Interviewer: The target is an Fe2+ transport protein, with this sequence: MVVPLLSLLPGERGIVVDLRGGPNFRSRLYAMGLAPGAVVRVLENYPRGPLIVEVGGTRIALGKGMAARVFVRKL

The starting nanobody is: QWQLVESGGGLVQAGGSLRLSCTASGFTVGSNVMGWYRQTAGNEREWVAFIYEDGSTFYADSVKGRFTISRDNAKNTVYLQMNSLKPEDTAVYYCATYPYDDDDDAQYWGQGTPVTVSS

Co-folded model of the target and the binder:
């Protein structure tokens, strides 16, 4: 099942399958380790503030505008 | 400035239907991801549904097959059609948007519209 990354609850994981944006958007996500095939675990998803995730053992803060445009296969 | 105003909440019997509206000003709903969230007392806000610029839609598992998100670009309004309502759908429902560009990570929320589903 493919869902937006922003829809995942804390503790849930997904595999990145699509990044819906232009070349700049995709390049920024790639630099963060969020390329197709990457495993992402949500750590914090409060109503306000960024989405906090773990990718490759590293914690990153992802703006919710960006997170809404990252699509994952929920694990 | 960017504003979202929800309406259409109220009291409804279990099994009933209700349509919520979210009217935007300051921006165009068709050019942004629009979403519905809900919050019950003592709990975190829970995602319900998204509608994207291209018209694609996504739903939380708890509402799939019962709720439908849609929009009317002429009225600059997003809707949440809620069918087969259950008491556990009782919540304050919020409309939200998360605009993105290279320099902006803003979040916009409405004030909420309360929905009570009686058994």
């Amino acid at each position: 099942m493919v869902v937006p990354l922003l829809s995942l609850l804390p503790g849930e994981r997904g595999i990145v399958v699509d990044l819906r944006g232009g070349p700049n958007f995709r390049s920024r996500l790639y630099a963060m380790g969020l390329a197709p095939g990457a495993v992402v675990r949500v750590l914090e998803n409060y109503p306000r503030g960024p989405l906090i995730v773990e990718v490759g053992g590293t914690r990153i803060a992802l703006g919710k505008g960006m997170a809404a445009r990252v699509f994952v296969r929920k694990l | 400035q960017w504003q979202l105003v929800e309406s259409g909440g109220g009291l409804v019997q279990a099994g009933g239907s209700l349509r919520l509206s979210c009217t935007a000003s300051g921006f165009t709903v068709g050019s942004n991801v629009m979403g519905w969230y809900r919050q019950t007392a003592g709990n975190e806000r829970e995602w319900v549904a998204f509608i994207y610029e291209d018209g694609s839609t996504f739903y939380a598992d708890s509402v799939k097959g019962r709720f439908t998100i849609s929009r009317d670009n002429a009225k600059n309004t997003v809707y949440l059609q809620m069918n087969s309502l259950k008491p556990e759908d009782t919540a304050v429902y919020y409309c939200a948007t998360y605009p993105y560009d290279d320099d902006d990570d803003a979040q916009y929320w409405g004030q909420g519209t309360p929905v009570t589903v009686s058994s």

How does it sit on the target?

Designer: Every structure and binding effect here is computed rather than measured. Residues are numbered sequentially along each chain, not by an antibody scheme.

The binder's CDR2 aromatics, Phe50, Tyr52 and Phe58, cover a nonpolar patch formed by target Pro4, Leu6, Ala68 and Phe71. In CDR3, Tyr98 lies against target Leu6 and Lys64, and Tyr100 reaches toward target Phe25 and Met66. Binder Glu53 and Asp102 form salt bridges with target Arg69 and Arg28, respectively, while binder Arg45, Gln107 and Trp109 meet the target loop around Pro47.

Interviewer: Is the Phe58→Tyr/Gln107→Asp variant expected to keep, gain or lose binding?

Designer: It is expected to keep it. The hydroxyl of binder Tyr58 adds a hydrogen bond to target Arg20, while Asp107 gives up glutamine's bond to the target's Gly49 backbone. These changes may cancel, or both may matter little. The starting design remains the parent sequence, the best so far, on which mutations are made.

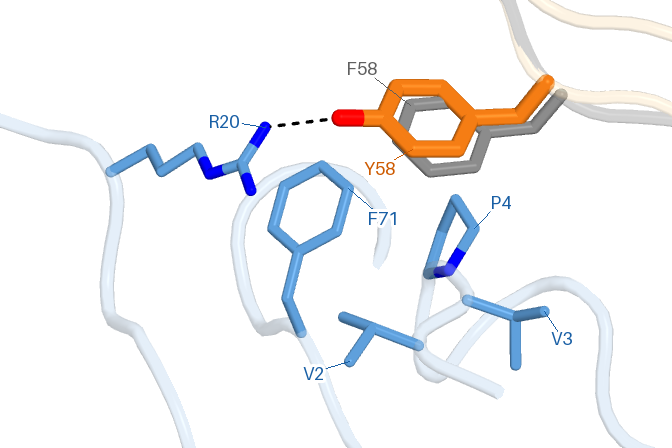
Phe58→Tyr is shown near target Pro4, Arg20 and Phe71, with the old side chain gray, the new one orange and target residues blue. Each close-up shows one of several predicted models, with close polar atoms joined by dashes; the description keeps to bonds found in a majority of the models.

Interviewer: How would you characterise the effect of Tyr100→Met/Asp101→Glu?

Designer: Neutral: predicted binding is essentially unaltered. In CDR3, methionine still meets target Phe25 and Arg69 but loses Arg28, Gly65 and Met66, and binder Glu101 makes no lasting contact. A flexible nonpolar chain may do enough of the ring's job. Neither mutation is kept.

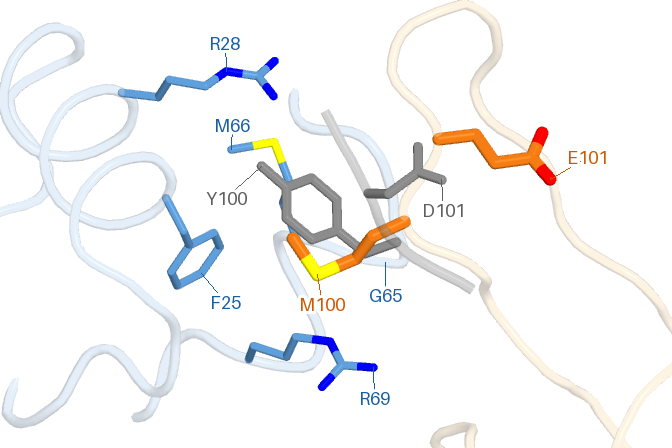
Tyr100→Met/Asp101→Glu is shown with target Phe25, Arg28, Met66 and Arg69.

Interviewer: Does Asp54→Gly/Phe58→His/Pro99→Ile hold onto the target as well as before?

Designer: No, it is predicted to hold on less well and is set aside. Binder His58 hydrogen-bonds to target Arg20 but leaves Pro4. Binder positions 54 and 99 hardly reach the target either way, yet nearby Tyr52 and Tyr98 lose packing against target Ala68 and Lys64. Adding glycine and removing proline could alter the loops, though no single mutation can be blamed.

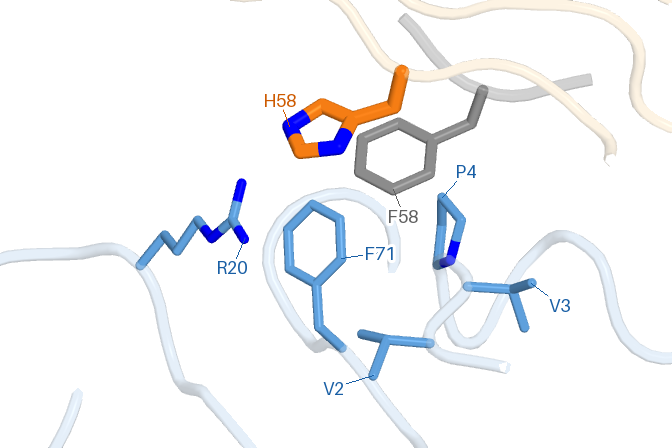
Phe58→His is shown beside target Pro4, Arg20 and Phe71.

Interviewer: Does Tyr52→Thr/Gln107→Leu make the binder less effective?

Designer: Yes, far less effective in the prediction, which finds no reliable binding arrangement. In the parent sequence, which stays, Tyr52 rests against target Pro4, Ala68 and Phe71 and hydrogen-bonds to the Ala68 backbone. Threonine is probably too short to do this, and Leu107 also lacks glutamine's hydrogen-bonding group.

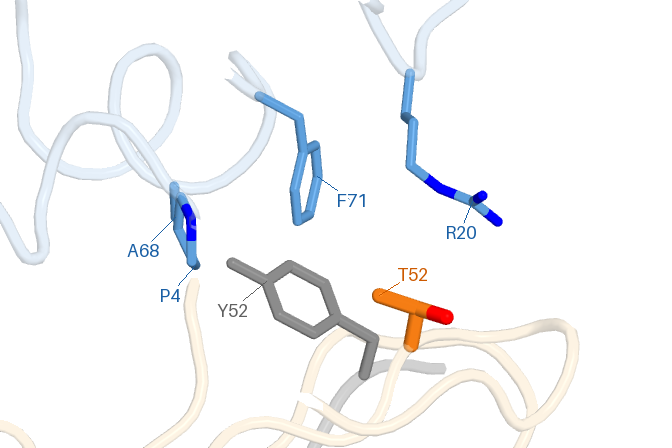
Tyr52→Thr is shown among target Pro4, Arg20, Ala68 and Phe71.

Interviewer: If Phe58→Tyr/Asp102→Pro/Ala106→Gly were made, would binding suffer?

Designer: No, it is predicted to hold steady, and the parent sequence stands. Binder Tyr58 again bonds to target Arg20, while Pro102 forfeits the salt bridge to target Arg28, suggesting that this bridge is dispensable. Binder position 106 has no stable contact before or after.

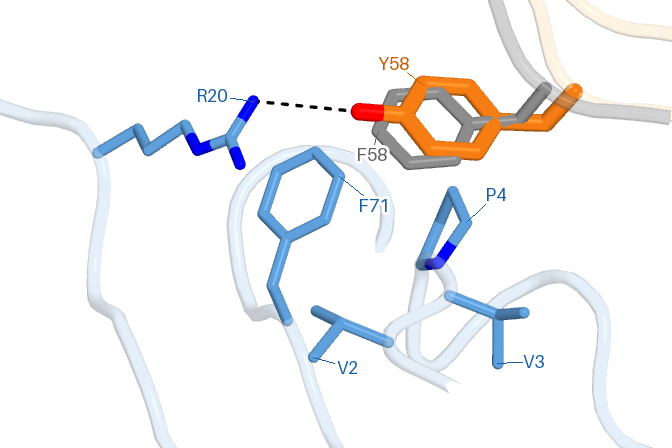
Phe58→Tyr is shown alongside target Pro4, Arg20 and Phe71.

Interviewer: Judge Val33→Leu/Pro99→Leu: does binding drop?

Designer: No, computed binding stays about level. Like the residues they replace, Leu33 in CDR1 only grazes target Ala68 and Arg69, and Leu99 in CDR3 only grazes target Gly65. Hydrogen bonds from the binder's Tyr98 backbone and Gln107 disappear without evident cost. Neither mutation carries forward.

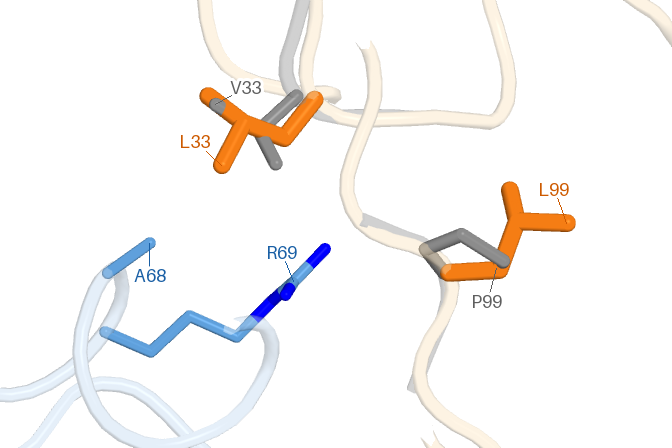
Val33→Leu/Pro99→Leu is shown with target Ala68 and Arg69.

Interviewer: Should Val33→Ile/Gln107→Ala keep, gain or lose binding?

Designer: It is expected to gain binding, and it becomes the parent sequence. Binder Ile33 settles against target Arg69, which valine and leucine only brush, so its extra length and branching near the backbone may suit that spot. Binder Ala107 gives up packing on target Arg48 and the bond to Gly49. Elsewhere, framework Glu44 gains contact with target Pro10, while binder Tyr100 loses its bond to target Arg28. The credit belongs to the pair.

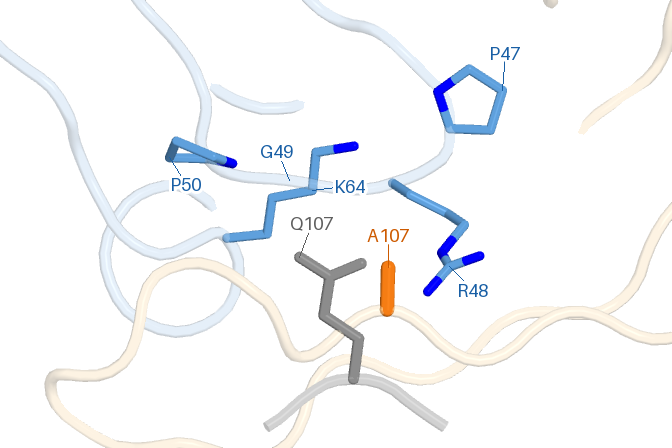
Gln107→Ala is shown near target Pro47, Arg48, Gly49 and Lys64.

Interviewer: What is the effect of Phe58→Tyr/Asp101→Thr?

Designer: Neutral: modelled binding is much the same, so neither is adopted. Binder Tyr58 picks up target Pro4 and the Arg20 hydrogen bond, but binder Tyr52 loses packing against target Ala68, possibly offsetting that. Binder position 101 remains without a steady partner.

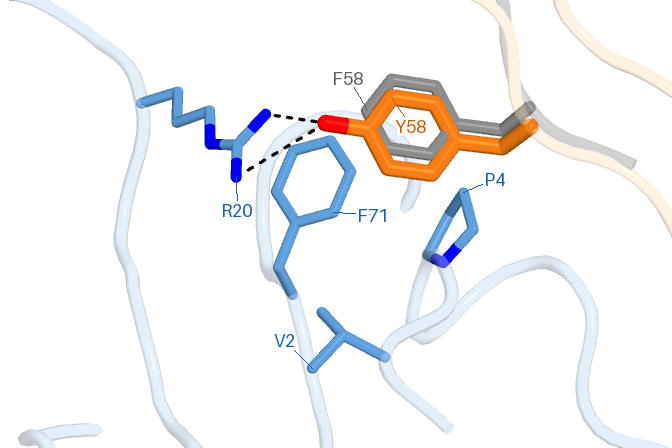
Phe58→Tyr is shown with target Val2, Pro4, Arg20 and Phe71.

Interviewer: Does Phe50→Ser/Tyr100→Asp hold on as well as the parent sequence?

Designer: No, its predicted grip is weaker, and it is dropped. Binder Ser50 loses the ring's contacts with target Pro4 and Leu6. Binder Asp100 forms a salt bridge with target Arg69 but abandons Phe25 and Met66. The new charge pair apparently cannot repay the lost nonpolar packing.

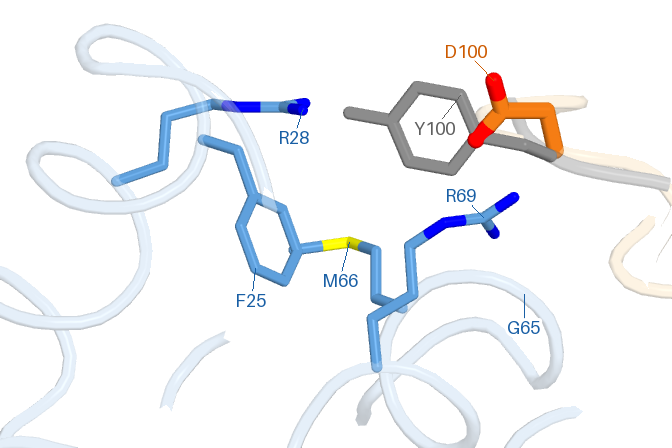
Tyr100→Asp is shown among target Phe25, Arg28, Met66 and Arg69.

Interviewer: Does Pro99→Gly/Ala107→Gln render the binder less effective?

Designer: Yes, it is predicted to be less effective, so Pro99 and Ala107 stay. The restored glutamine hydrogen-bonds to target Lys64, but framework Arg45 and Trp109 both come away from target Pro47, and binder Tyr100 leaves target Phe25. Glutamine may shift the binder, or glycine may loosen CDR3.

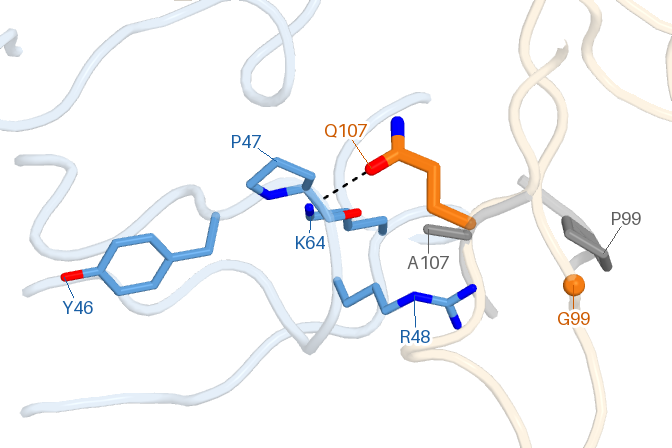
Pro99→Gly/Ala107→Gln is shown with target Tyr46, Pro47, Arg48 and Lys64.

Interviewer: Would binding suffer with Phe50→Val/Tyr52→Leu/Ser56→Pro?

Designer: Yes, predicted binding suffers greatly, leaving no dependable model of the complex. The parent's Phe50 and Tyr52 cover target Pro4, Leu6, Ala68 and Phe71, and smaller side chains probably leave that patch underfilled. Binder Ser56 only skims target Arg20, but proline there could distort CDR2. None is kept.

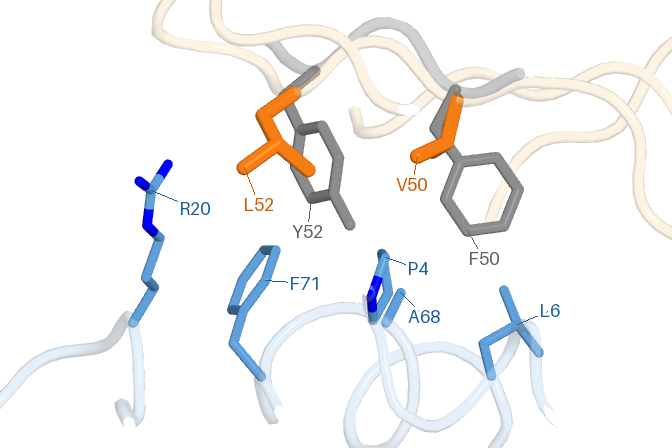
Phe50→Val/Tyr52→Leu is shown near target Pro4, Leu6, Ala68 and Phe71.

Interviewer: Consider Phe58→His/Asp102→Pro: does binding drop?

Designer: No, predicted binding climbs, and both mutations join the parent sequence. Binder His58 stays against target Phe71, Pro102 trades the salt bridge with target Arg28 for contact with Met66, and binder Phe50 gains target Ala68. Proline may steady CDR3. However, each mutation appears earlier without a gain, so the benefit seems to depend on the surrounding sequence.

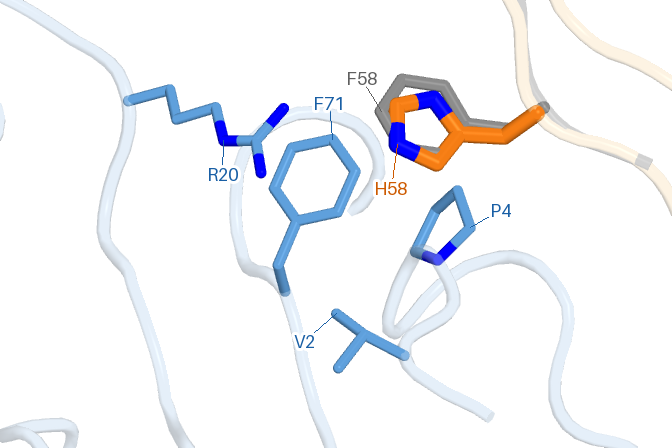
Phe58→His is shown with target Val2, Pro4, Arg20 and Phe71.

Interviewer: Is Tyr52→Leu/Tyr98→Phe likely to keep, gain or lose binding?

Designer: It is expected to lose binding and is not retained. Binder Leu52 still meets target Phe71 but has no hydroxyl for the Ala68 backbone, and binder Phe50 slips off target Leu6. Binder Phe98 preserves the packing on target Leu6 and Lys64, which makes position 52 the likelier cause.

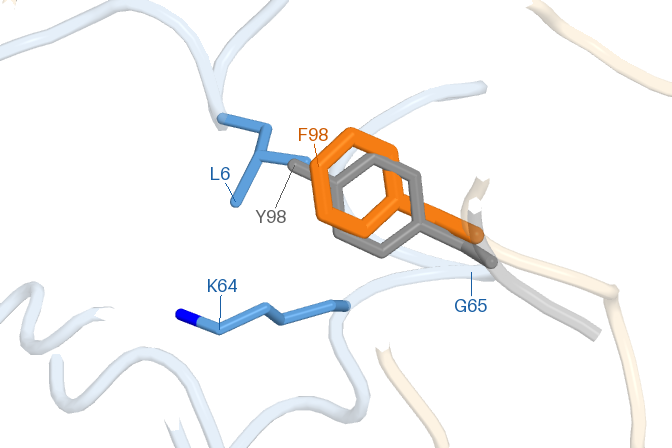
Tyr98→Phe is shown beside target Leu6, Lys64 and Gly65.

Interviewer: Characterise the effect of Tyr52→Asp/Glu53→Arg/Tyr100→Trp.

Designer: Very unfavourable: computed binding falls sharply, with no trustworthy placement of the binder. Asp52 brings charge to a nonpolar patch, Arg53 turns a salt bridge with target Arg69 into likely repulsion, and Trp100 adds bulk beside that same arginine. Any of these could contribute, and the parent sequence stands.

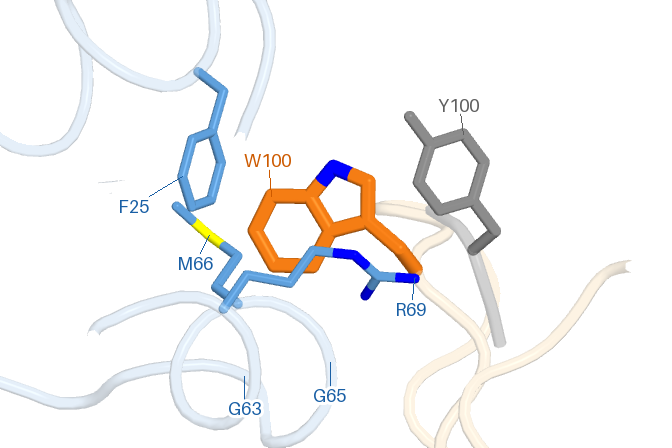
Tyr100→Trp is shown near target Phe25, Met66 and Arg69, with the variant overlaid on the parent's pose.

Interviewer: Does Tyr98→Asp/Asp103→Ser hold onto the target equally well?

Designer: No, it is predicted to hold on far less well and is discarded. Its position on the target is uncertain, so I can only reason from the parent. There, binder Tyr98 lies against target Leu6 and Lys64, and binder Asp103 pairs with target Arg28. A short, charged side chain probably sits poorly by that leucine, and serine cannot form the salt bridge.

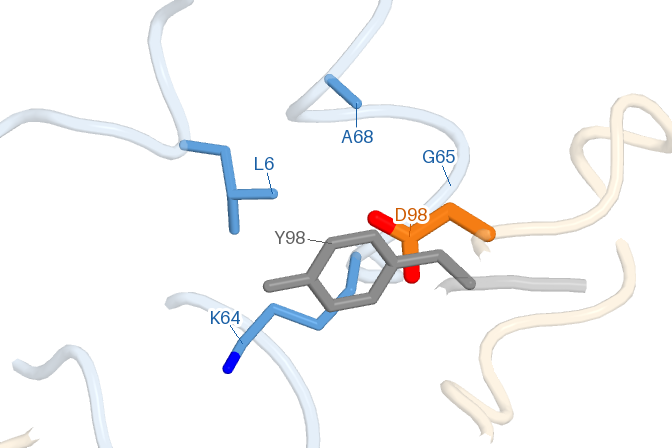
Tyr98→Asp is shown with target Leu6, Lys64, Gly65 and Ala68.

Interviewer: If Tyr52→Arg/Tyr98→Arg were made, would binding suffer?

Designer: Yes, severely in the prediction, and no convincing complex emerges. Both tyrosines lie against nonpolar atoms on a target face bearing Arg20, Lys64 and Arg69. Arginines would plausibly disrupt that packing and be repelled too. The parent sequence is unchanged.

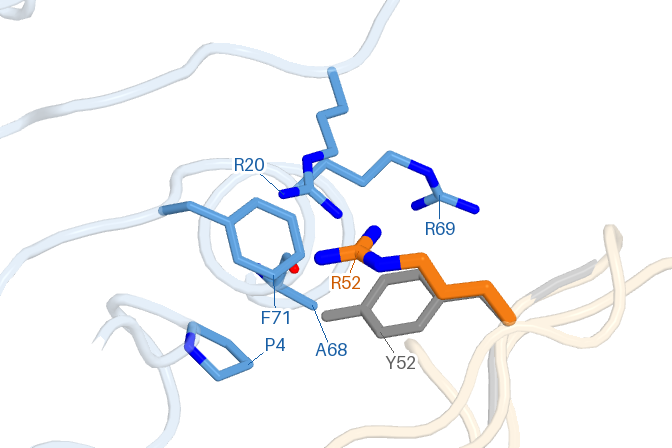
Tyr52→Arg is shown near target Pro4, Arg20, Ala68 and Phe71, with the variant overlaid on the parent's pose.

Interviewer: Does His58→Tyr/Tyr98→Ile/Ala106→Gly make the binder less effective?

Designer: No, it is predicted to be more effective and becomes the parent sequence. Binder Tyr58 keeps target Phe71 and adds the hydrogen bond to Arg20. Binder Ile98 leaves target Leu6 but retains Lys64, so a ring appears unnecessary there. Binder Gly106 lightly brushes target Gly49 and Lys64. Since Tyr58 and Gly106 also occur in neutral variants, the contacts don't fully explain the gain.

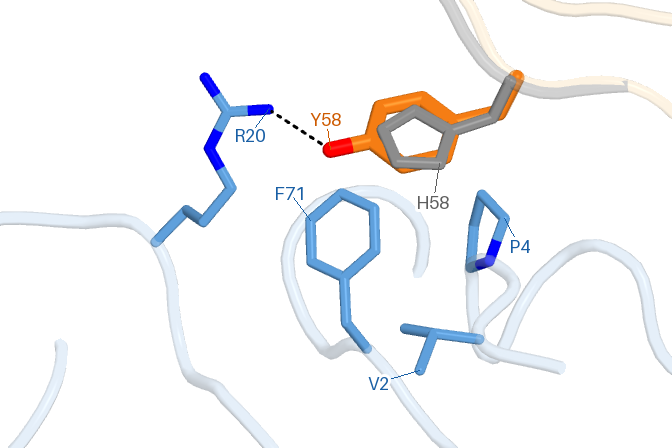
His58→Tyr is shown beside target Val2, Pro4, Arg20 and Phe71.

Interviewer: Judge Tyr100→Glu/Asp105→Tyr: does binding drop?

Designer: Yes, modelled binding drops, and neither is kept. Binder Glu100 loses contact with target Arg69 despite the complementary charge. Binder Tyr105 spreads across target Gly49, Pro50, Leu62 and Gly63, but its backbone no longer hydrogen-bonds to that of target Lys64. Broader packing seems not to compensate for those losses.

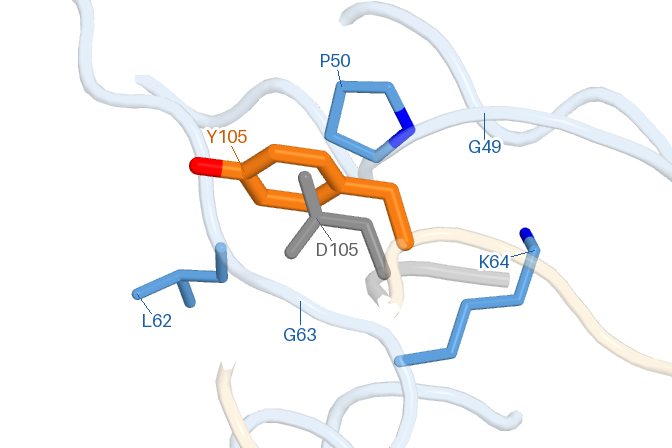
Asp105→Tyr is shown among target Gly49, Pro50, Leu62, Gly63 and Lys64.

Interviewer: Which design is best overall?

Designer: The one carrying Val33→Ile/Phe58→Tyr/Tyr98→Ile/Asp102→Pro/Ala106→Gly/Gln107→Ala. It is predicted to bind far better than the start, with a confidently modelled interface.

Its sequence is: QWQLVESGGGLVQAGGSLRLSCTASGFTVGSNIMGWYRQTAGNEREWVAFIYEDGSTYYADSVKGRFTISRDNAKNTVYLQMNSLKPEDTAVYYCATIPYDPDDDGAYWGQGTPVTVSS

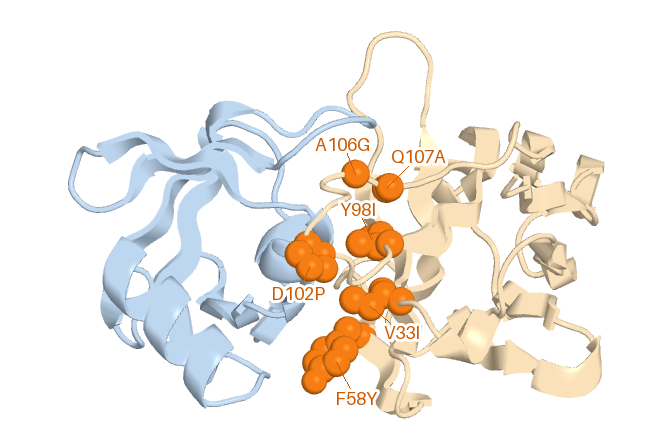
The whole final complex is shown with the target pale blue, the binder pale orange and side chains that differ from the start as orange spheres.

Interviewer: What does this target want from a binder?

Designer: The predictions favor aromatic CDR2 side chains over target Pro4, Leu6, Ala68 and Phe71. That means binder Phe50 for packing, Tyr52 for packing plus a backbone hydrogen bond, and a ring at 58, where tyrosine also reaches target Arg20. Around target Arg69, they favor binder Ile33, an acidic Glu53 and a large uncharged residue at 100, such as tyrosine or methionine.

Near target Lys64, the favored binder has a hydrophobic side chain at 98, the backbone bond from Asp105, and small residues at 106 and 107. Proline suits binder position 102 in this setting, and framework Arg45 and Trp109 rest against target Pro47.

The predictions argue against shrinking binder positions 50 or 52, putting charge at 52, 98 or 100, and adding arginines opposite this positively charged surface. Because the mutations come in groups, each preference is an inference, and an added hydrogen bond or salt bridge does not guarantee better predicted binding.